# Reading the interface of a minibinder for a PAP2 family phosphatase

The starting design was a 67-residue minibinder that laid its first helix across a phosphatase PAP2 family protein from Actinomycetota. All structures and binding effects described here were predicted by computation, and none was measured.

Target sequence: MRPRTRHTDDNLPTWVDRFDDLVDRGWGRALRGRPVADRVFYLASELGDFSLIWHLMGTAQGLRSDADAKATTRLAAVLLGESLLVNQGIKRLVKRPRPRPTEPRPHELRKPLTSSFPSGHSSSAFTAAGVLSARDPAWSPLFYGVAVLVATSRVHVQVHHASDVIVGAALGAVFARVAIRQWPLPPRP

Starting binder sequence: QLFSPHQKLFLLILASQMRKFAKAHLKVNDDAADADDGDEDEYERRRRAREGITRAGTRIVIIVKNN

The predicted pose of the binder on its target:
């Protein structure tokens, strides 16, 4: 039996492509085509554009007090730095074709023309979750829950391979940890 | 003064992101309409929602400037 691989011109090891194909097929069987799942993941993907959901969550945090507002100023600066690293750095140096959708999309979505690797939505999501959690650790389950939702939405809408999302999440998490150490602020009492 | 300096700064950043978001998604909506295969009611709902996001961003800027 010949392997069921979708050829990509990305020069990645074949096991990465096989992993991505397995995840894509499993996700499609479990979730794509279900009306509620499609609406949830397409909305999450859309709200991740320009880190809109993270700026909304940062505003909710920062309106509580001036100390919280300092933390959301850090969030905005860190998200800008993360975006420059990924979108103006890594994506320009590492070129990977994006997956093709297997069926017509049920909802409209912005289709980027940049490299698939790594996922900017995923990296910004885990950067934001880490920085928001540093100020407000009691709400960490919400921040990381929404981050997982935004990150995995990119697999659901077939804009990124699973490996793009995983590496993006790892880069975002590391970037948040470095940023918090370089710009410390006390957690919320 | 209703907002602290850090609160004013972040509200202006939010408004900027909201306007970028609305502008980018208006282009997507126009491309779908040109393809002549979109749901006209869904197209108009999405267009009105994006215009509302733009207006909300503008209102945030006005509120910050006045407070």
């Amino acid at each position: 039996m010949r392997p069921r691989t979708r050829h990509t011109d990305d020069n990645l090891p074949t096991w990465v492509d096989r992993f991505d194909d397995l995840v894509d097929r499993g996700w499609g069987r479990a979730l794509r085509g279900r009306p509620v799942a499609d609406r949830v993941f397409y909305l999450a993907s859309e709200l991740g554009d320009f880190s809109l959901i993270w700026h909304l969550m940062g505003t909710a945090q920062g309106l509580r007090s001036d100390a919280d507002a300092k933390a959301t100023t850090r969030l905005a600066a860190v998200l800008l730095g993360e975006s420059l690293l990924v979108n103006q750095g890594i994506k320009r140096l590492v070129k990977r074709p994006r997956p093709r959708p297997t069926e017509p999309r049920p909802h409209e979505l912005r289709k980027p023309l940049t490299s698939s690797f790594p996922s900017g939505h995923s990296s910004s999501a885990f950067t934001a979750a880490g920085v928001l959690s540093a100020r407000d650790p009691a709400w960490s389950p919400l921040f990381y829950g929404v981050a997982v939702l935004v990150a995995t939405s990119r697999v659901h809408v077939q804009v990124h391979h699973a490996s793009d999302v995983i590496v993006g999440a790892a880069l975002g998490a590391v970037f948040a940890r470095v940023a918090i150490r370089q710009w410390p602020l006390p957690p919320r009492p | 003064q209703l907002f602290s300096p850090h609160q004013k700064l972040f509200l202006l950043i939010l408004a900027s992101q909201m306007r970028k978001f609305a502008k980018a998604h208006l282009k997507v909506n126009d491309d779908a309409a040109d393809a002549d295969d979109g749901d006209e009611d869904e197209y108009e709902r999405r267009r009105r929602a994006r215009e509302g996001i733009t207006r909300a961003g503008t209102r945030i800027v006005i509120i910050v400037k006045n407070n």

Early in binder helix 1, His6 and Gln7 formed hydrogen bonds to the target, while Phe10 and Leu14 rested against its helices. Farther along, binder Phe21 and His25 met target Glu46 and Asp49. From helix 2, Arg46 and Arg50 made salt bridges to that same glutamate. Each variant was compared with its parent, the best design up to that point.

## Along the face of helix 1

L14M replaced a leucine that sat against target His55, Leu56 and Thr59. The mutation was strongly disfavored by the calculation. No reliable binding arrangement emerged, so one can only infer that the longer, more flexible methionine suited this patch poorly.

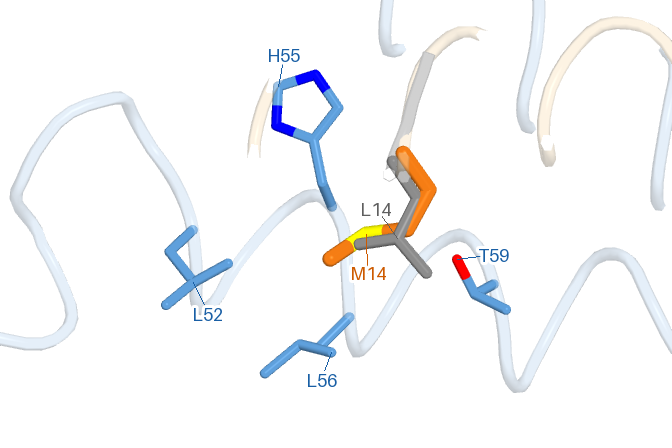
L14M beside target Leu52, His55, Leu56 and Thr59, with the old side chain in gray, the new one in orange and target residues in blue. Dashes in these pictures mark polar contacts in a single prediction; the discussion ignores those that don't recur across predictions.

F10E/V28D changed the phenylalanine touching target His55, Gly58, Thr59, Thr72 and Ala76, and the valine touching target Glu108, Leu109 and Arg110. The pair was predicted to weaken binding greatly. The binder shifted, Glu10 lay against target Thr72 and hydrogen-bonded to Thr73, and Asp28 found no lasting partner. Either new charge could have been responsible.

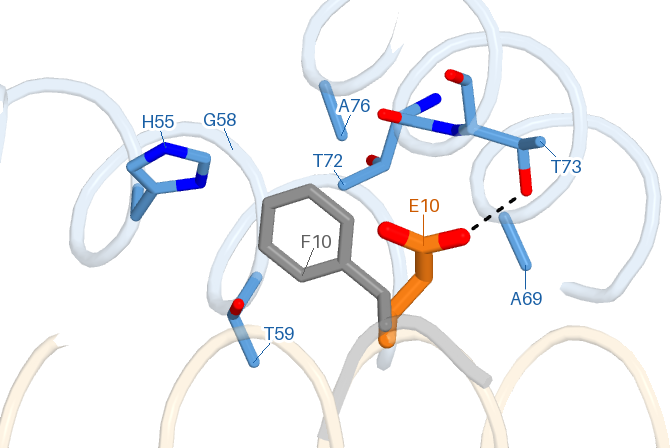
F10E with target His55, Thr59, Thr72, Thr73 and Ala76.

V28D alone replaced the same valine on the target's Glu108 to Arg110 loop. It was predicted to be neutral. Asp28 only grazed target Glu108, so the valine's packing appeared dispensable. This pointed to F10E as the main problem in the pair, probably because a carboxylate is costly to strip of water on a largely uncharged surface.

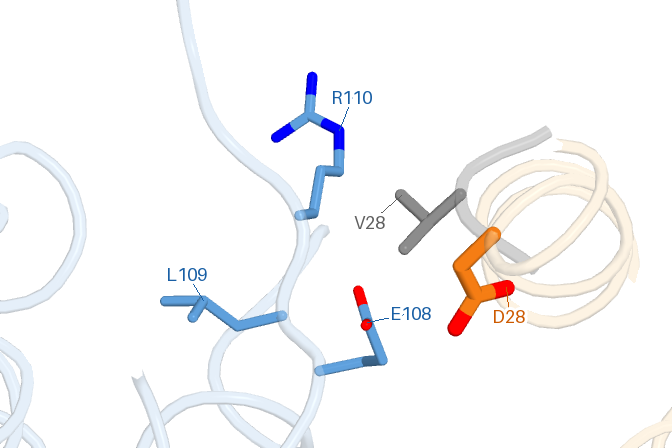
V28D beside target Glu108, Leu109 and Arg110.

## The acidic patch and the helical surface

H25R changed a histidine that leaned on target Glu46 and hydrogen-bonded to Asp49. The calculation showed no real preference. Arg25 formed salt bridges with both acids, but the cost of ordering and desolvating a long side chain may have offset them.

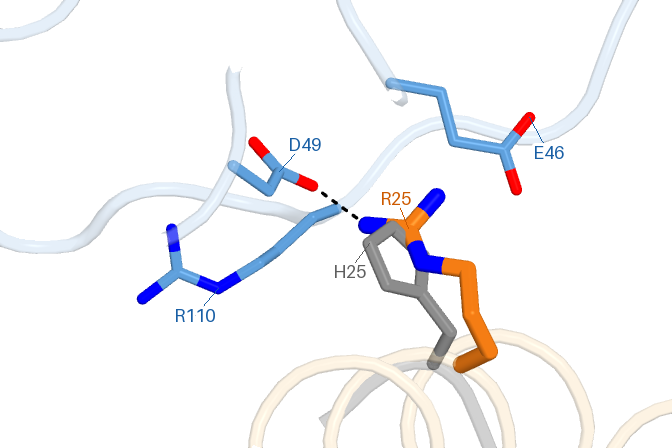
H25R with target Glu46, Asp49 and Arg110.

K20L/H25Q altered that histidine together with a lysine resting on target Phe50. The variant was computed to be neutral. Leu20 kept the Phe50 contact, while Gln25 only brushed target Glu46 and the binder moved. Leucine probably supplied the nonpolar surface that lysine's carbon chain had offered.

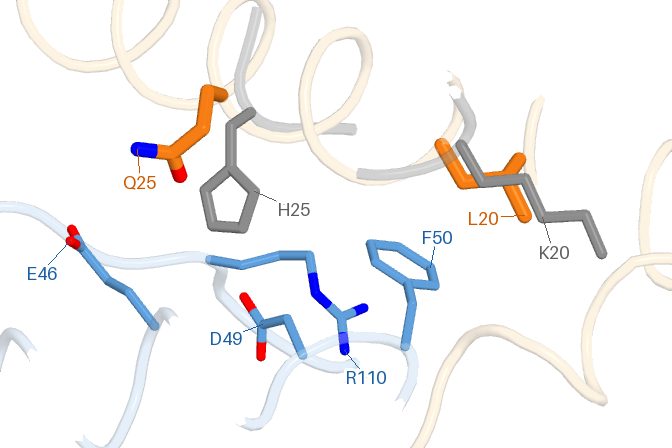
K20L/H25Q with target Glu46, Asp49, Phe50 and Arg110.

L9F/L14I changed Leu9, which scarcely reached target Thr73, and Leu14, on target His55, Leu56 and Thr59. It was expected neither to help nor to hurt. Phe9 settled against Thr73, and Ile14 retained His55 and Leu56. In this pairing at least, position 14 accepted another branched side chain, suggesting that shape mattered beyond hydrophobicity.

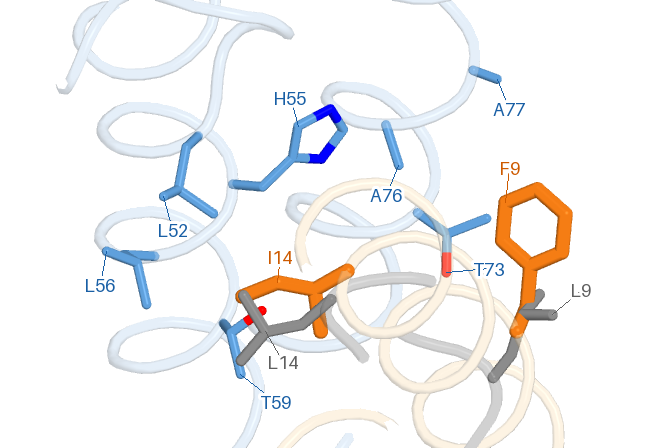
L9F/L14I with target His55, Leu56, Thr59 and Thr73.

H25K again replaced the histidine beside target Glu46 and Asp49. Predicted binding was essentially unchanged. Lys25 made a salt bridge to Glu46, but as with arginine, an attractive charge pair brought no net gain.

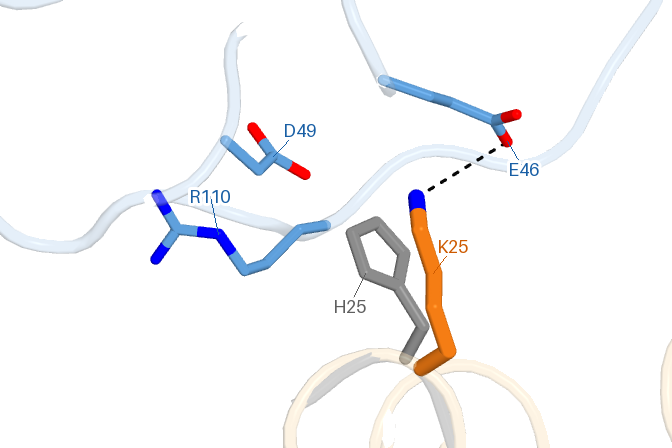
H25K with target Glu46, Asp49 and Arg110.

## The first turns of helix 1

H6D/F10T changed His6, which touched target Ala69 and Lys70 and hydrogen-bonded to Thr73, along with the broadly packed Phe10. The variant was computed to be unfavorable. In a shifted arrangement, Asp6 paired with target Lys70 but approached the like charge of Asp66, and Thr10 touched only target Thr59 and Thr72. Repulsion, a more polar position 10, or both may have contributed.

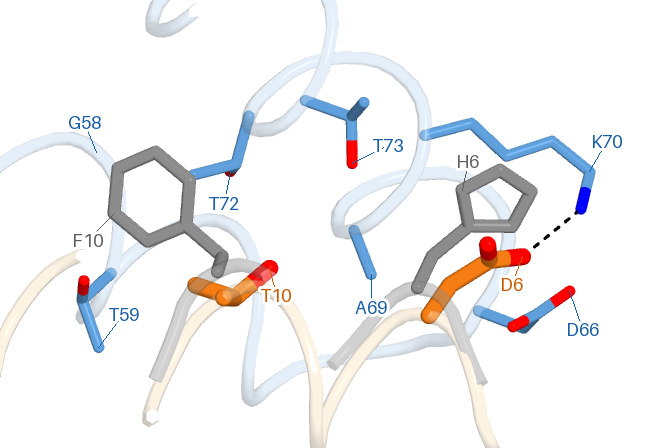
H6D/F10T with target Thr59, Asp66, Ala69, Lys70 and Thr72.

H6Y/F10H put different rings at those two positions, where the parent contacted the target from His55 to Ala76. It was predicted to be strongly deleterious. The binder could not be placed with confidence, leaving no contacts to explain the loss or separate the mutations.

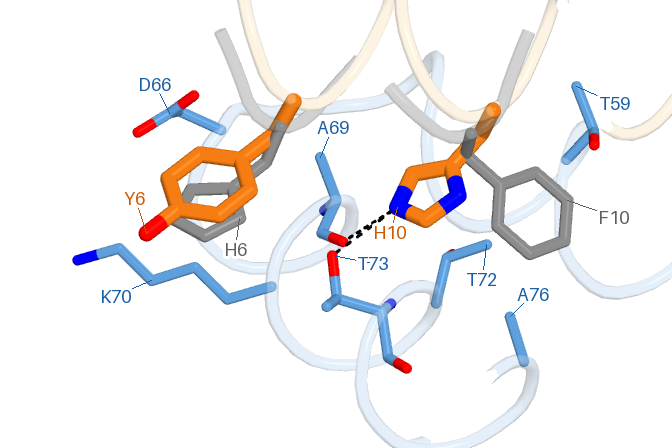
H6Y/F10H with target Thr59, Ala69, Lys70, Thr72 and Thr73.

Q7H replaced a glutamine that touched target Ala69 and hydrogen-bonded to the backbone of Gly62 and Leu63. The mutation was expected to hurt. His7 kept the bond to Gly62 only, the binder shifted, and its Ser4 lost hold of target Asp66. Glutamine's flexible amide probably matched this stretch of backbone better than a rigid ring.

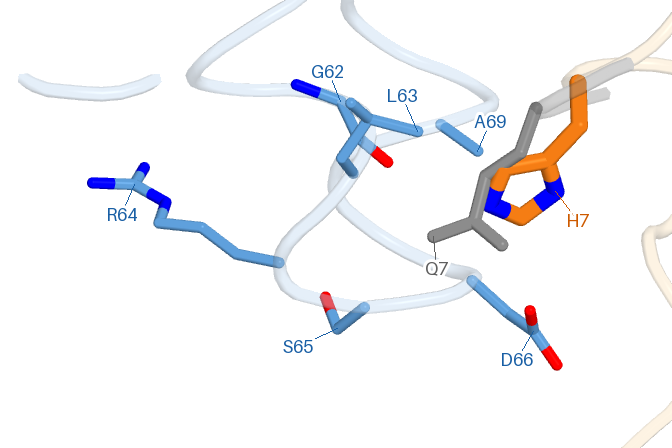
Q7H with target Gly62, Leu63, Asp66 and Ala69.

## Helix 2 and the ends of the contact face

T54D changed a helix 2 threonine with no persistent target contact. It was favored by the calculation, and this variant became the parent. Asp54 had no stable target partner either, so the contacts did not explain the gain.

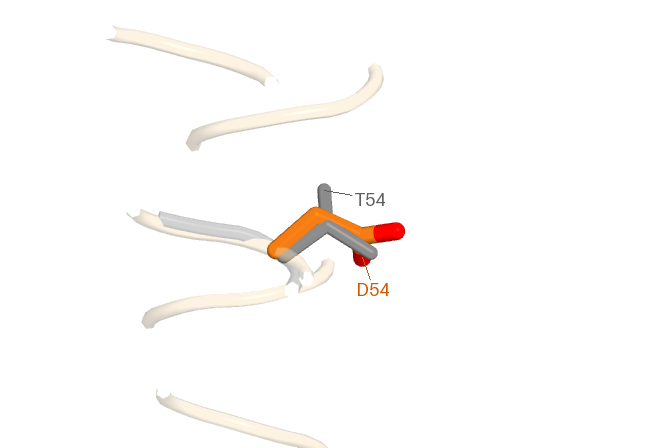
T54D, with no target residue near enough to be drawn.

H6Y, made on the new parent, replaced the histidine against target Ala69, Lys70 and Thr73. It was predicted to be neutral. Tyr6 kept that packing without the hydrogen bond to Thr73. This tolerance implicated F10H in the earlier H6Y/F10H result, although the parents differed.

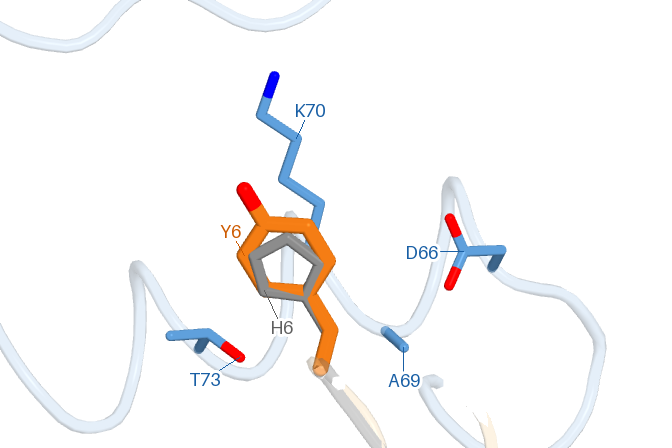
H6Y with target Asp66, Ala69, Lys70 and Thr73.

F21N removed a ring nestled among target Glu46, Asp49, Phe50 and Leu52. It was predicted to weaken binding sharply. Asn21 still touched Leu52 and hydrogen-bonded to the backbone of Glu46 and Asp49, but binder His25 lost its bond to target Asp49, and binder Arg50 its salt bridge. Small polar contacts apparently could not replace broad aromatic packing.

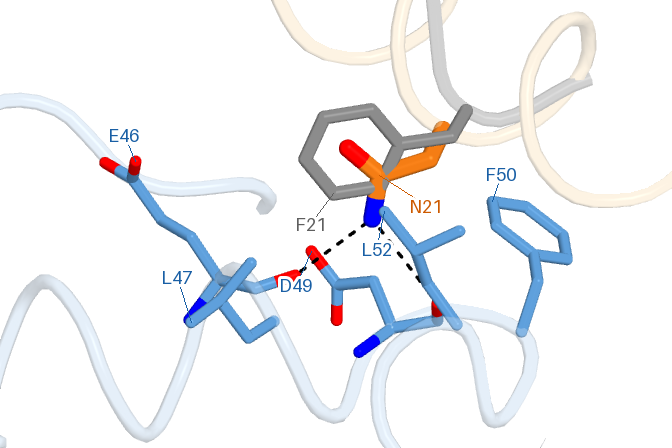
F21N with target Glu46, Leu47, Asp49, Phe50 and Leu52.

H25Q, this time alone, changed the histidine spanning target Glu46 and Asp49. The calculation rated it about level with the parent. Gln25 hydrogen-bonded to Glu46 instead of Asp49, suggesting that several kinds of donor could serve this acidic patch.

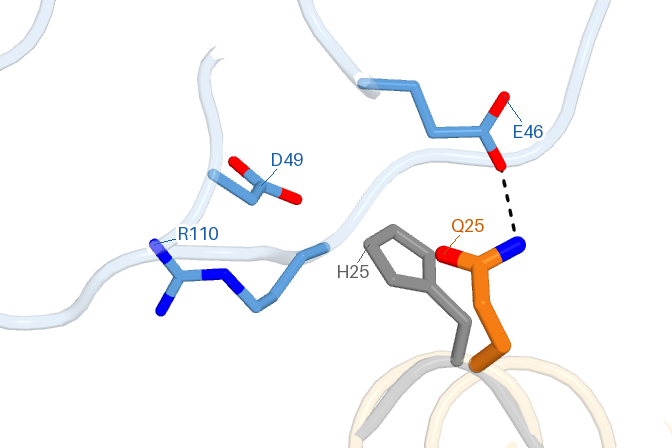
H25Q with target Glu46, Asp49 and Arg110.

## The middle of helix 1 and the periphery

M18L replaced a methionine that only skimmed target Leu52. Its computed effect was neutral. Leu18 made fuller contact with Leu52, but perhaps buried too little extra surface to matter.

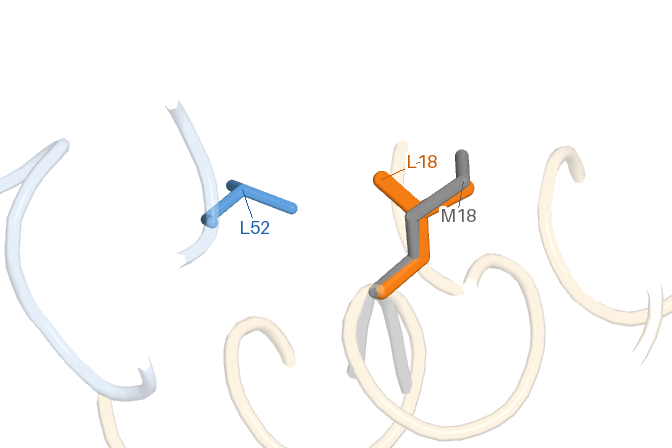
M18L beside target Leu52.

F10V/I62T changed the ring lying on target His55, Gly58, Thr59, Thr72 and Ala76, plus a helix 2 isoleucine without a regular target partner. The pair was predicted to be beneficial, and both mutations were carried forward. Val10 fitted against target Thr59, Ala69 and Thr72, while binder His6 traded target Thr73 for hydrogen bonds to Asp66. Binder Thr62 remained unengaged. A compact nonpolar residue may have let the helix end seat better, but neither mutation was tested alone.

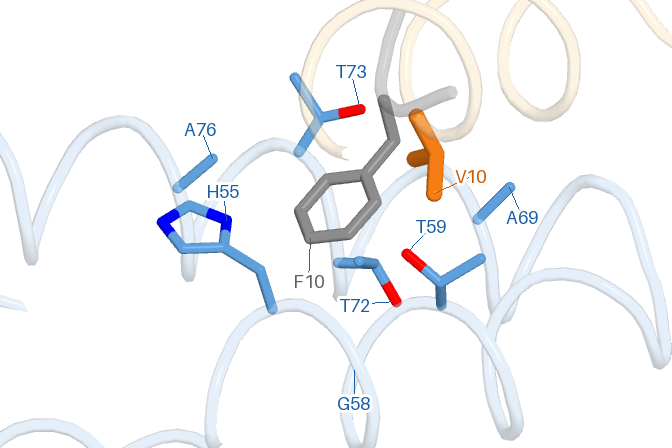
F10V with target His55, Thr59, Ala69, Thr72 and Ala76.

L11S/Q17R changed Leu11, now resting on target Leu63, and Gln17, which touched target His55 and hydrogen-bonded to the Phe50 backbone. The variant was computed to be highly unfavorable. Arg17 kept the backbone bond and the packing, but Ser11 hardly reached target Thr59 and Leu63, and the binder shifted. Lost hydrophobic contact was a plausible cause, though arginine's bulk or charge could not be excluded.

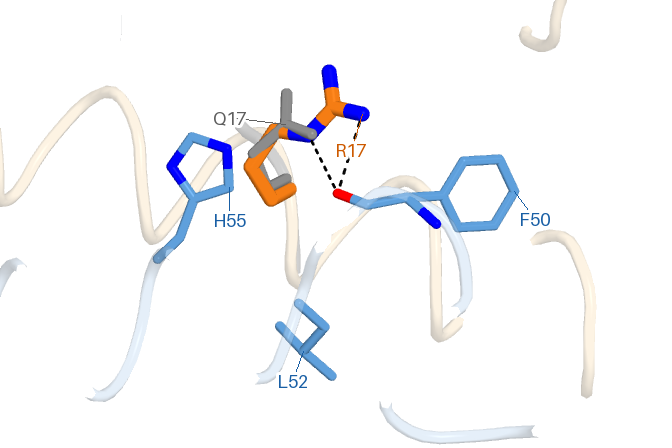
Q17R with target Phe50, Leu52 and His55.

D36G replaced an aspartate in the loop between the binder's helices, where it had no consistent target contact. It was predicted to strengthen binding and was kept. Gly36 also stayed off the target, but binder Val28 gained contact with target Glu108, and binder Arg46 with target His107. Glycine's backbone freedom may have helped the helices settle.

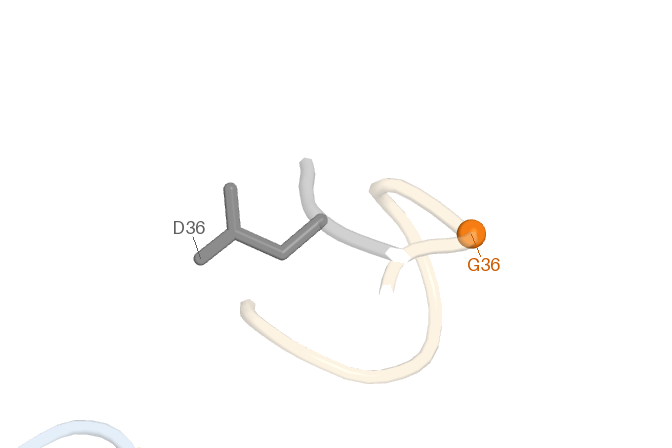
D36G, with the parent overlaid on the new pose and no target residue near enough to be drawn.

## What this target wants from a binder

The best design overall carried F10V/D36G/T54D/I62T and was strongly favored over the start by the calculation, with a confidently modelled interface.

Final binder sequence: QLFSPHQKLVLLILASQMRKFAKAHLKVNDDAADAGDGDEDEYERRRRAREGIDRAGTRIVTIVKNN

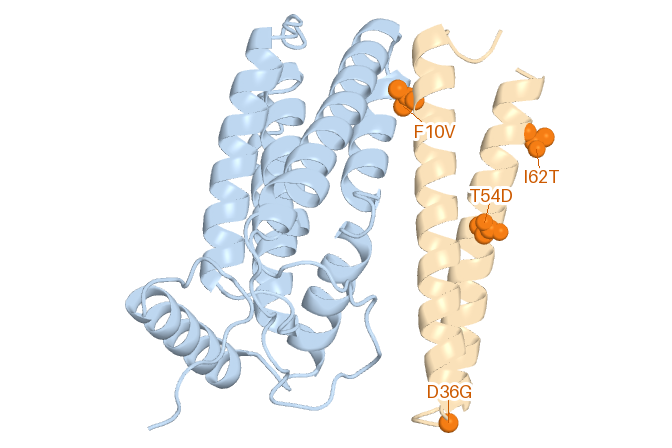
The final complex, with the target in pale blue, the binder in pale orange and side chains that differ from the start as orange spheres.

The predictions favored a helix with a well-fitted nonpolar face. That meant valine or phenylalanine at binder position 10, against target Thr59 and Thr72, and a branched aliphatic residue at 14, against target His55 and Leu56. It also meant phenylalanine at 21, beside target Leu52, and probably leucine at 11, on target Leu63. Binder Gln7 and Gln17 anchored this face to the target backbone, although only Gln7 was tested alone. Binder Arg46 and Arg50, never varied, paired with target Glu46.

The calculation was permissive at binder position 25, where histidine, arginine, lysine and glutamine all served, and it tolerated the substitutions tried at 9, 18, 20 and 28. Away from the contact face, it favored Gly36 and Asp54 in the binder. It argued against methionine at 14, histidine at 7, asparagine at 21, the L11S/Q17R pair and, on the evidence of paired mutations, polar or charged residues at 10. Extra salt bridges at the acidic patch brought no predicted benefit, and new hydrogen bonds did not make up for lost nonpolar packing.